Side-chain changes in a minibinder directed at the chaperone Skp

The target was the outer membrane chaperone Skp from Cupriavidus, or possibly one domain of it: MKTSTPLLKSLTAAGLAAVALCATAPAQAQPARIAAVNSERLLRDSQPAKRAQNKLAQEFDKRDRELQGMARKNRALAAQLDTDAGALSDAEWQRRQHEVAEMDRELQRKQQAFREDLQRRHNEELARLAKRANRVIRQLAEQRGYDLVIQEAVYVNPRIDITEDVMKALNASSE

The starting binder was a helical miniprotein of 75 residues: SEEEVIARLRRELEEAEAEFEKVINDPDGLEELEEDVYDLAFEAFNMPTLEGFRALKKFEELINKIEERREELAA

Backbone model:
Amino acid sequence: MKTSTPLLKSLTAAGLAAVALCATAPAQAQPARIAAVNSERLLRDSQPAKRAQNKLAQEFDKRDRELQGMARKNRALAAQLDTDAGALSDAEWQRRQHEVAEMDRELQRKQQAFREDLQRRHNEELARLAKRANRVIRQLAEQRGYDLVIQEAVYVNPRIDITEDVMKALNASSE
Amino acid sequence: SEEEVIARLRRELEEAEAEFEKVINDPDGLEELEEDVYDLAFEAFNMPTLEGFRALKKFEELINKIEERREELAA
Repeated sequence: MKTSTPLLKSLTAAGLAAVALCATAPAQAQPARIAAVNSERLLRDSQPAKRAQNKLAQEFDKRDRELQGMARKNRALAAQLDTDAGALSDAEWQRRQHEVAEMDRELQRKQQAFREDLQRRHNEELARLAKRANRVIRQLAEQRGYDLVIQEAVYVNPRIDITEDVMKALNASSE
Repeated sequence: SEEEVIARLRRELEEAEAEFEKVINDPDGLEELEEDVYDLAFEAFNMPTLEGFRALKKFEELINKIEERREELAA
């Protein structure tokens, strides 16, 4: 049960010699290939970005129209109550005041839910766009042999700016 | 501040709507205006608030009108 196999030593020696010759292949120093991308421009001008903006506008349009309708109704009821105050019994005035307050609270709850949903959907759309852009950037970097792609710099030489190439690829990609 | 940005976006919308009427028969003017309105829509899109959303919706409506008119002129 404790025998070591000396055969591994002879096979390893032959294999290492072949690997050593491959490992000594000349390493010619090449400058790092760096590219730059203007991510803000991708998020503003790309067709997927424009579609995301339109999609969000359409997605929330009905809820916004409903909120505007509720706000108009609340304003009209409050104004009517103020106009009629002298003509109403105390009991009728209090019932209408309570109704207006309930409608205001309901409107405020719905406006808050709308803002929360809008923020979430905005963040989801930005994350989707970023993921899609990163995938396109990685594909271009692999195809062209870029070692690094940066997206924020004080100065970018136009020679290394690949924003237009990324834009074209992003616009051509399927959803 | 947010209130100042929203007030500016509302003024820009009114100006863009007026410009649309001025360039309604000018394909190059319509193309330039559409790009300007997309920039404004981007600002509104990055304000995920009730007022920012309402600005975005109005800019998108204007973009749709400009695109429809450009198609009419190209036919």

The site lay on helices of Skp. Target Leu56, Ala57, Phe60, Phe114 and Leu118 offered a nonpolar surface, bordered by acidic Asp61 and Asp64, and the site extended to Leu43, Arg44, Lys50, Asn54 and His122. The binder met it with its second and third helices and the loop between them.

All structures and shifts in binding described here were computed, not measured at the bench. Each candidate was made from, and compared with, the parent sequence, meaning the best design up to that point.

1. The F45Y and F53M candidate was predicted to bind far more weakly than the parent sequence. Binder Phe45, in the second helix, had rested against target Gln53, Leu56, His122 and Leu126, with a backbone hydrogen bond to His122. Binder Phe53, in the third, had sat among target Ala57, Phe60, Asp61, Asp64, Phe114 and Leu118. The candidate could not be placed reliably on Skp. Either the added hydroxyl or the exchange of a rigid ring for flexible methionine could have disturbed the packing.

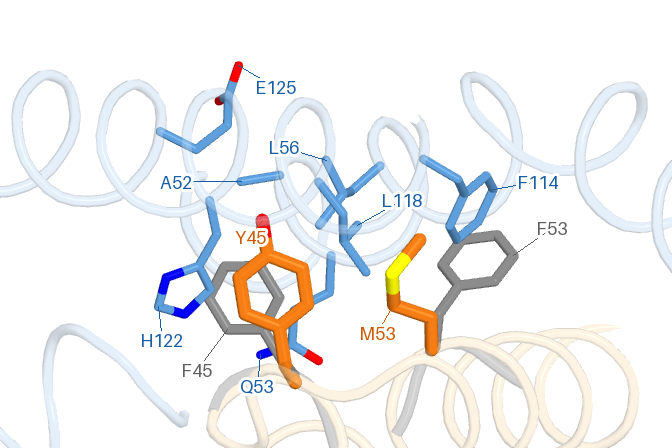
F45Y and F53M overlaid on the parent pose near target Gln53, Leu56, Phe114 and His122, with old side chains gray, new ones orange and target residues blue. Each close-up shows one of several predicted models, with close polar atoms joined by dashes; a bond that most other predictions lack is treated as absent in the text.

2. With N46Q and K57N, the binder's modelled hold on the target loosened greatly. Binder Asn46, in the second helix, had only grazed target His122, whereas Lys57, in the third, had formed salt bridges with target Asp61 and Asp64. No dependable bound arrangement emerged. Removal of the positive charge seemed the likelier cause, although the two changes were not separated.

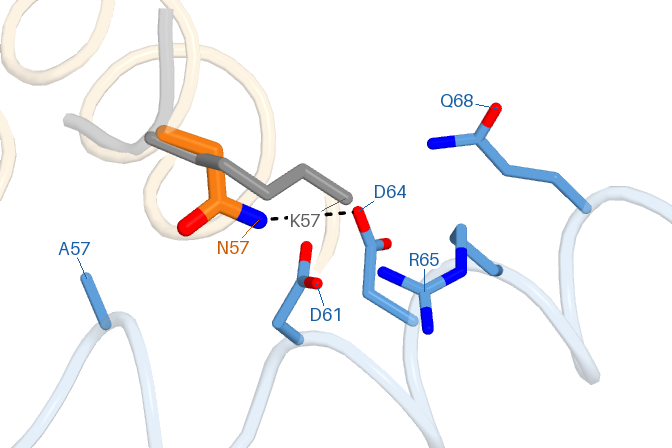
K57N beside target Asp61, Asp64 and Arg65.

3. For F53K, predicted binding went down sharply. A charged, flexible chain replaced the ring that had lain against target Phe60, Phe114 and Leu118, and the binder's position became uncertain. The neighboring aspartates might have seemed inviting to lysine, but apparently could not make up for the lost nonpolar contact.

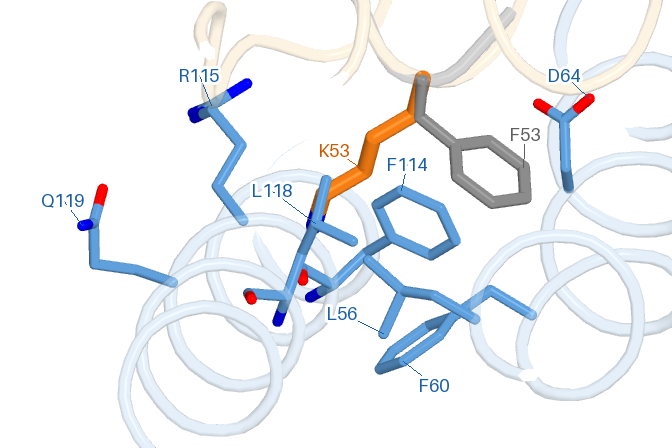
F53K overlaid on the parent pose among target Phe60, Asp64, Phe114 and Leu118.

4. As for R54K, the binder was expected to bind much worse. Its Arg54, in the third helix, had lain along target Asp64 and Gln68 and made a salt bridge to the aspartate. Lysine preserved the charge, yet gave no trustworthy complex. This suggested that arginine's longer reach or broad guanidinium group also mattered.

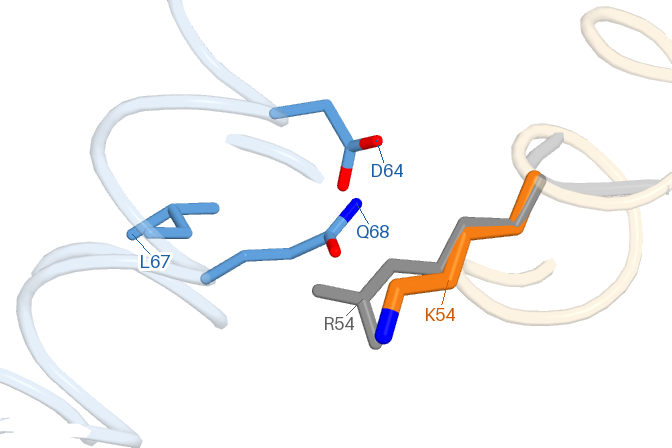
R54K overlaid on the parent pose near target Asp64, Leu67 and Gln68.

5. The N64D candidate showed computed binding on par with the parent sequence, which was retained. Binder Asn64, farther along the third helix, had just brushed target Asn54, and aspartate made no lasting contact. The position was probably too peripheral for the new charge to count.

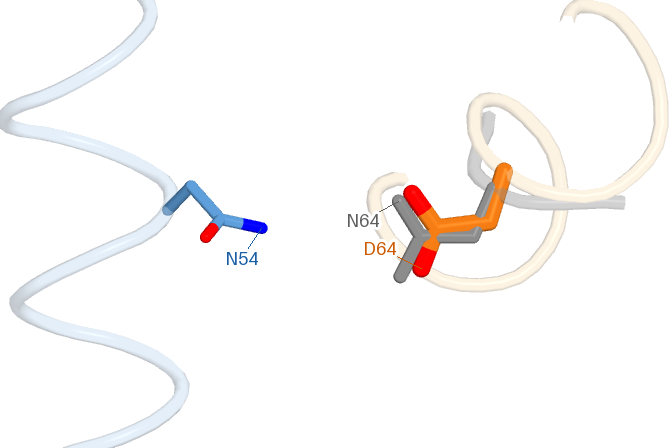
N64D with target Asn54.

6. With R54M, the predicted hold on Skp became far looser. Methionine kept a long side chain but could not reproduce the salt bridge to target Asp64, and no well-defined placement was found. Length without charge appeared insufficient here.

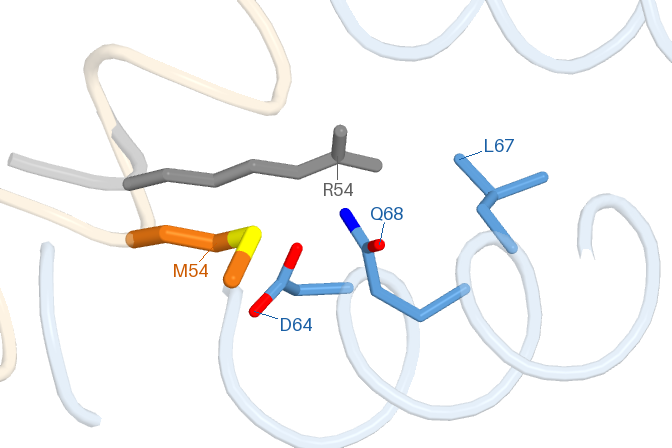
R54M near target Asp64, Leu67 and Gln68.

7. For F42L with N46V, modelled binding fell steeply. Binder Phe42, in the second helix, had leaned on target Leu43 and Arg44, while binder Asn46 had lightly touched target His122. The new complex was too uncertain to read. Leucine lacked the flat face with which a ring can lie along arginine, and β-branched valine may have strained the helix, but neither change could be singled out.

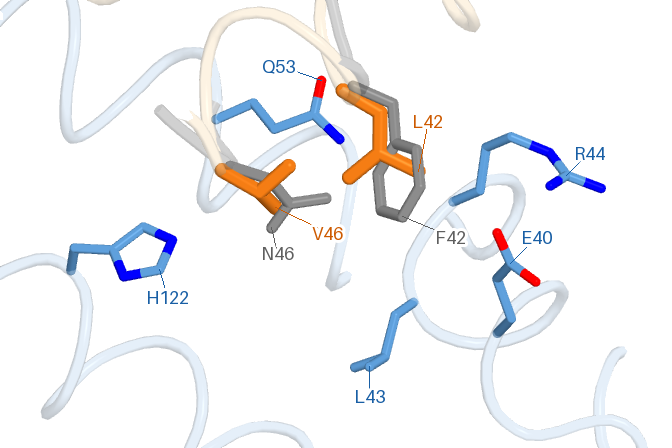
F42L and N46V overlaid on the parent pose near target Leu43, Arg44 and His122.

8. As for F53Q with R54Y, the binder ended up far worse in predicted binding, with no settled position on Skp. Glutamine put a polar amide where a ring had met target Phe60 and Phe114, and tyrosine removed the charge paired with target Asp64. Both losses may have contributed.

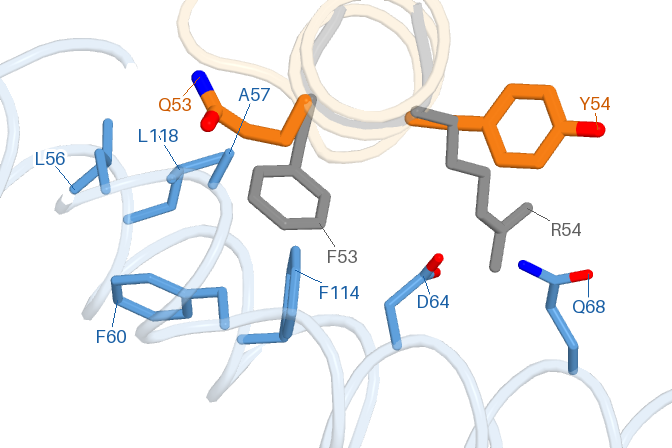
F53Q and R54Y overlaid on the parent pose near target Phe60, Asp64, Gln68 and Phe114.

9. The K57A candidate was expected to bind much more weakly than the parent sequence. Alanine had neither the reach nor the charge to pair with target Asp61 and Asp64, and the binder could not be located with confidence. Because this change stood alone, it supported the suspicion that losing Lys57 had harmed the second candidate.

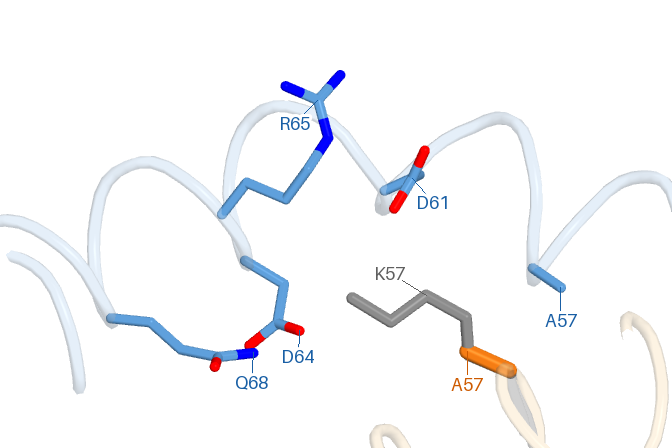
K57A overlaid on the parent pose near target Ala57, Asp61 and Asp64.

10. With F42S, the computed hold loosened. Small, polar serine replaced the ring that had covered target Leu43 and Arg44, and no reliable geometry resulted. The position presumably needed more contact surface than serine could supply.

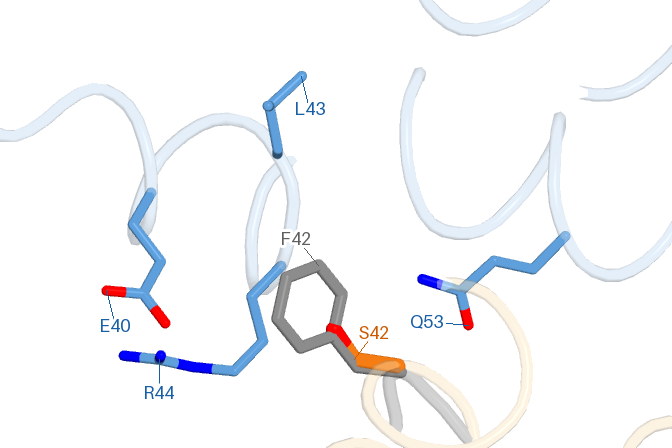
F42S overlaid on the parent pose near target Glu40, Leu43 and Arg44.

11. For L56D, predicted binding went down. Binder Leu56, in the third helix, had touched target Ala57, but the aspartate candidate had no clear binding mode. A carboxylate would probably have had to shed water beside a methyl group that offered nothing in return.

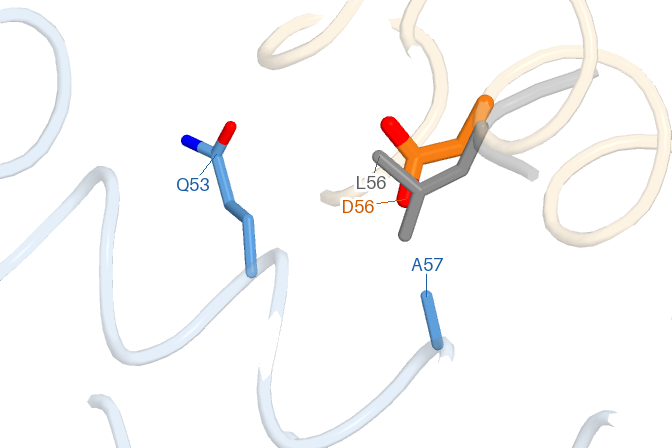
Binder L56D near target Gln53 and Ala57.

12. As for F42Y, the binder was predicted to bind better. Tyrosine lay against target Leu43 and Arg44 just as phenylalanine had, so the contacts did not explain the gain. A ring tipped with a hydroxyl may simply have suited this partly charged patch. The candidate became the parent sequence.

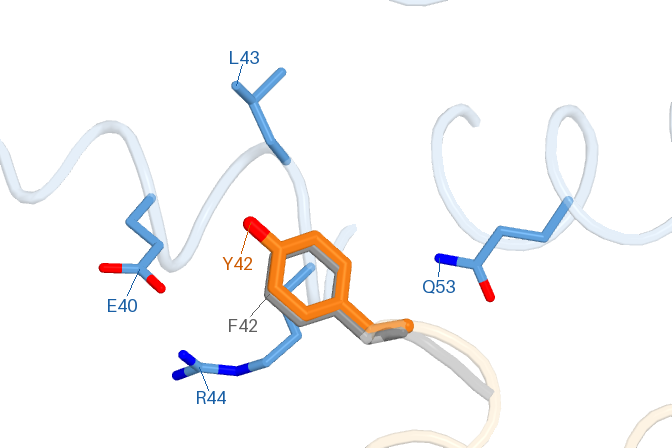
F42Y beside target Glu40, Leu43 and Arg44.

13. The K57M candidate showed far weaker modelled binding than the new parent sequence. Methionine resembled the hydrocarbon stem of lysine but lacked the ammonium group that had bridged to target Asp61 and Asp64, and its complex was poorly defined. Together with the alanine result, this pointed to charge as the important property.

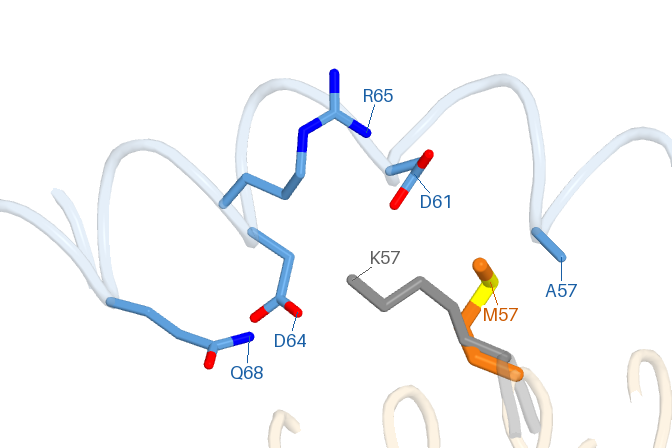
K57M near target Asp61, Asp64 and Gln68.

14. With E60L, the predicted hold tightened greatly. Binder Glu60, in the third helix, had rested on target Asn54, and leucine kept that partner. Elsewhere, binder Tyr42 gained contact with target Glu40, while binder Leu56 parted from target Ala57. These small shifts did not readily account for so large a gain. Leucine may have been easier to bury, or removing a negative charge may have eased the approach to the target's aspartates. E60L was carried forward alongside F42Y.

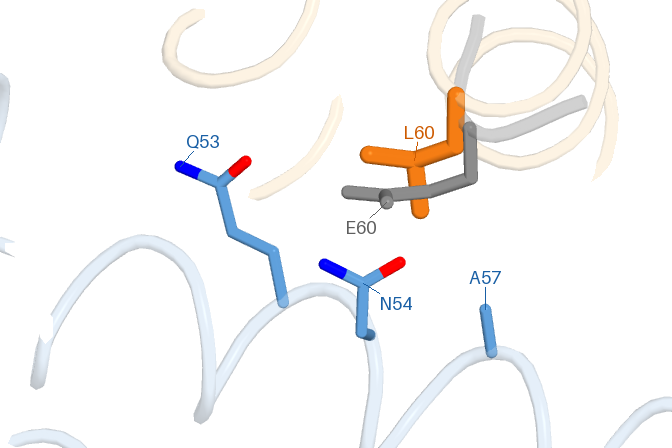
E60L beside target Gln53, Asn54 and Ala57.

15. For Y42I with F53R, computed binding dropped severely. Binder Tyr42 had by then been hydrogen-bonded to target Glu40 as well as lying against Leu43 and Arg44, and isoleucine could offer neither hydroxyl nor ring. Arginine brought charge to the place Phe53 had filled, recalling F53K. No credible placement remained, and the loss could not be divided between the changes.

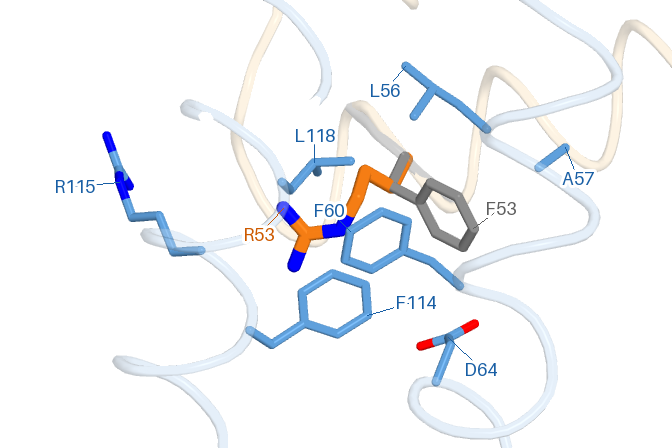
F53R overlaid on the parent pose among target Phe60, Asp64, Phe114 and Arg115.

16. As for R54I, the binder ended up binding far worse in the prediction. Isoleucine still touched target Gln68, but both the packing and the salt bridge with Asp64 disappeared. With lysine and methionine also faring badly, the simplest reading was that this aspartate favored arginine's particular combination of shape and charge.

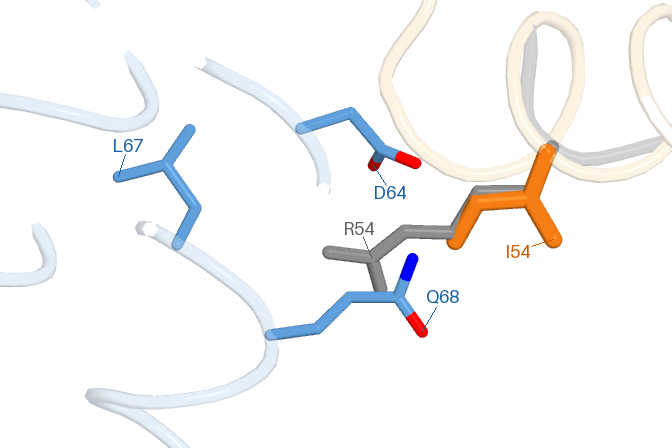
R54I near target Asp64, Leu67 and Gln68.

17. The F45Q candidate was predicted to bind more weakly than the parent sequence. Glutamine made hydrogen bonds to target Gln53 and His122 but gave up the ring's contacts with target Leu56 and Leu126. Binder Leu56 and Leu60 came to touch target Gln53, while binder Tyr42 lost target Leu43, and binder Pro48 lost target Leu118 and His122. The polar bonds apparently did not repay the nonpolar packing surrendered.

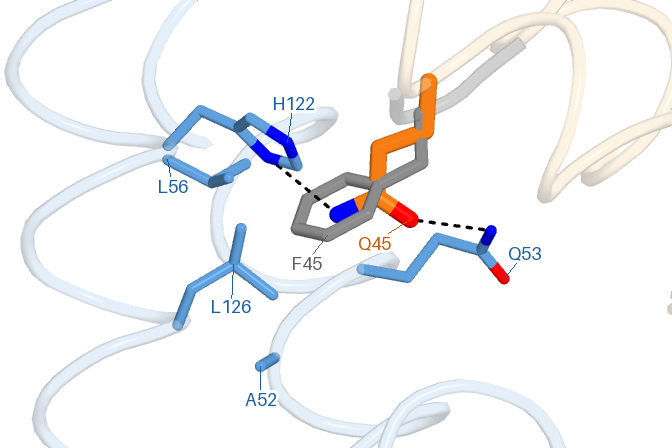
F45Q among target Gln53, Leu56, His122 and Leu126.

18. With Y38W and P48V, the modelled hold tightened. In the binder's second helix, tryptophan lay against target Lys50 as tyrosine had. In the loop, valine kept proline's contacts with target Leu118, Gln119 and His122 and added a backbone hydrogen bond to Arg115, while binder Phe45 lost touch with target Leu126. The broader ring, the less constrained loop or both could have helped. Both changes were kept.

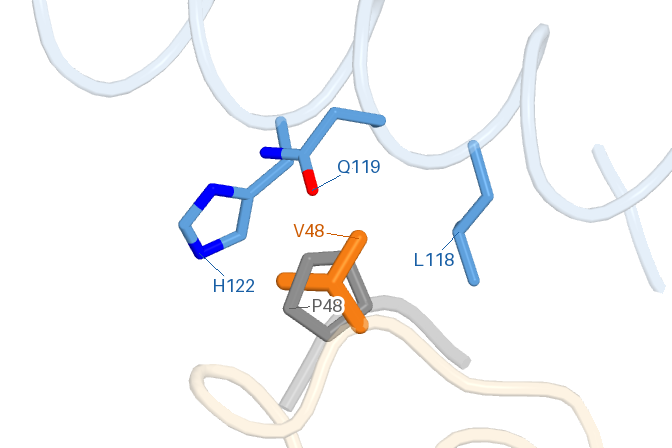
P48V beside target Leu118, Gln119 and His122.

The best design overall carried Y38W, F42Y, P48V and E60L. It had a confidently modelled interface and was predicted to bind far better than the starting binder.

Its sequence was: SEEEVIARLRRELEEAEAEFEKVINDPDGLEELEEDVWDLAYEAFNMVTLEGFRALKKFLELINKIEERREELAA

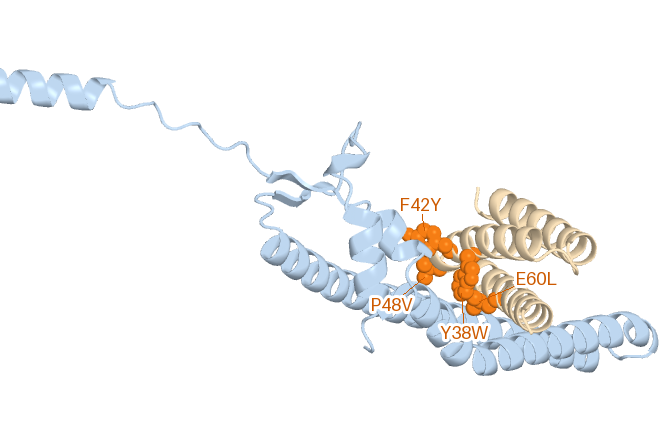
The whole final complex, with Skp pale blue, the binder pale orange and the side chains changed by Y38W, F42Y, P48V and E60L as orange spheres.

The predictions favored a binder that covered the nonpolar surface of Skp with aromatic rings and met its acidic border with long, basic side chains. On the third helix, this meant Phe53 against target Phe60, Phe114 and Leu118, Arg54 paired with target Asp64, and Lys57 paired with target Asp61 and Asp64. Leucine was strongly preferred to glutamate at binder position 60. On the second helix, they favored Phe45 against target Leu56 and His122, and a ring at position 42, preferably tyrosine, beside target Glu40, Leu43 and Arg44. Binder Trp38 and Val48 were supported only as a pair, and position 64 seemed indifferent to the one change tried.

The predictions argued against putting a positive charge at binder position 53 or an acid at 56, trading the rings at 42 and 45 for smaller polar groups, neutralizing Lys57, and replacing Arg54, even with lysine.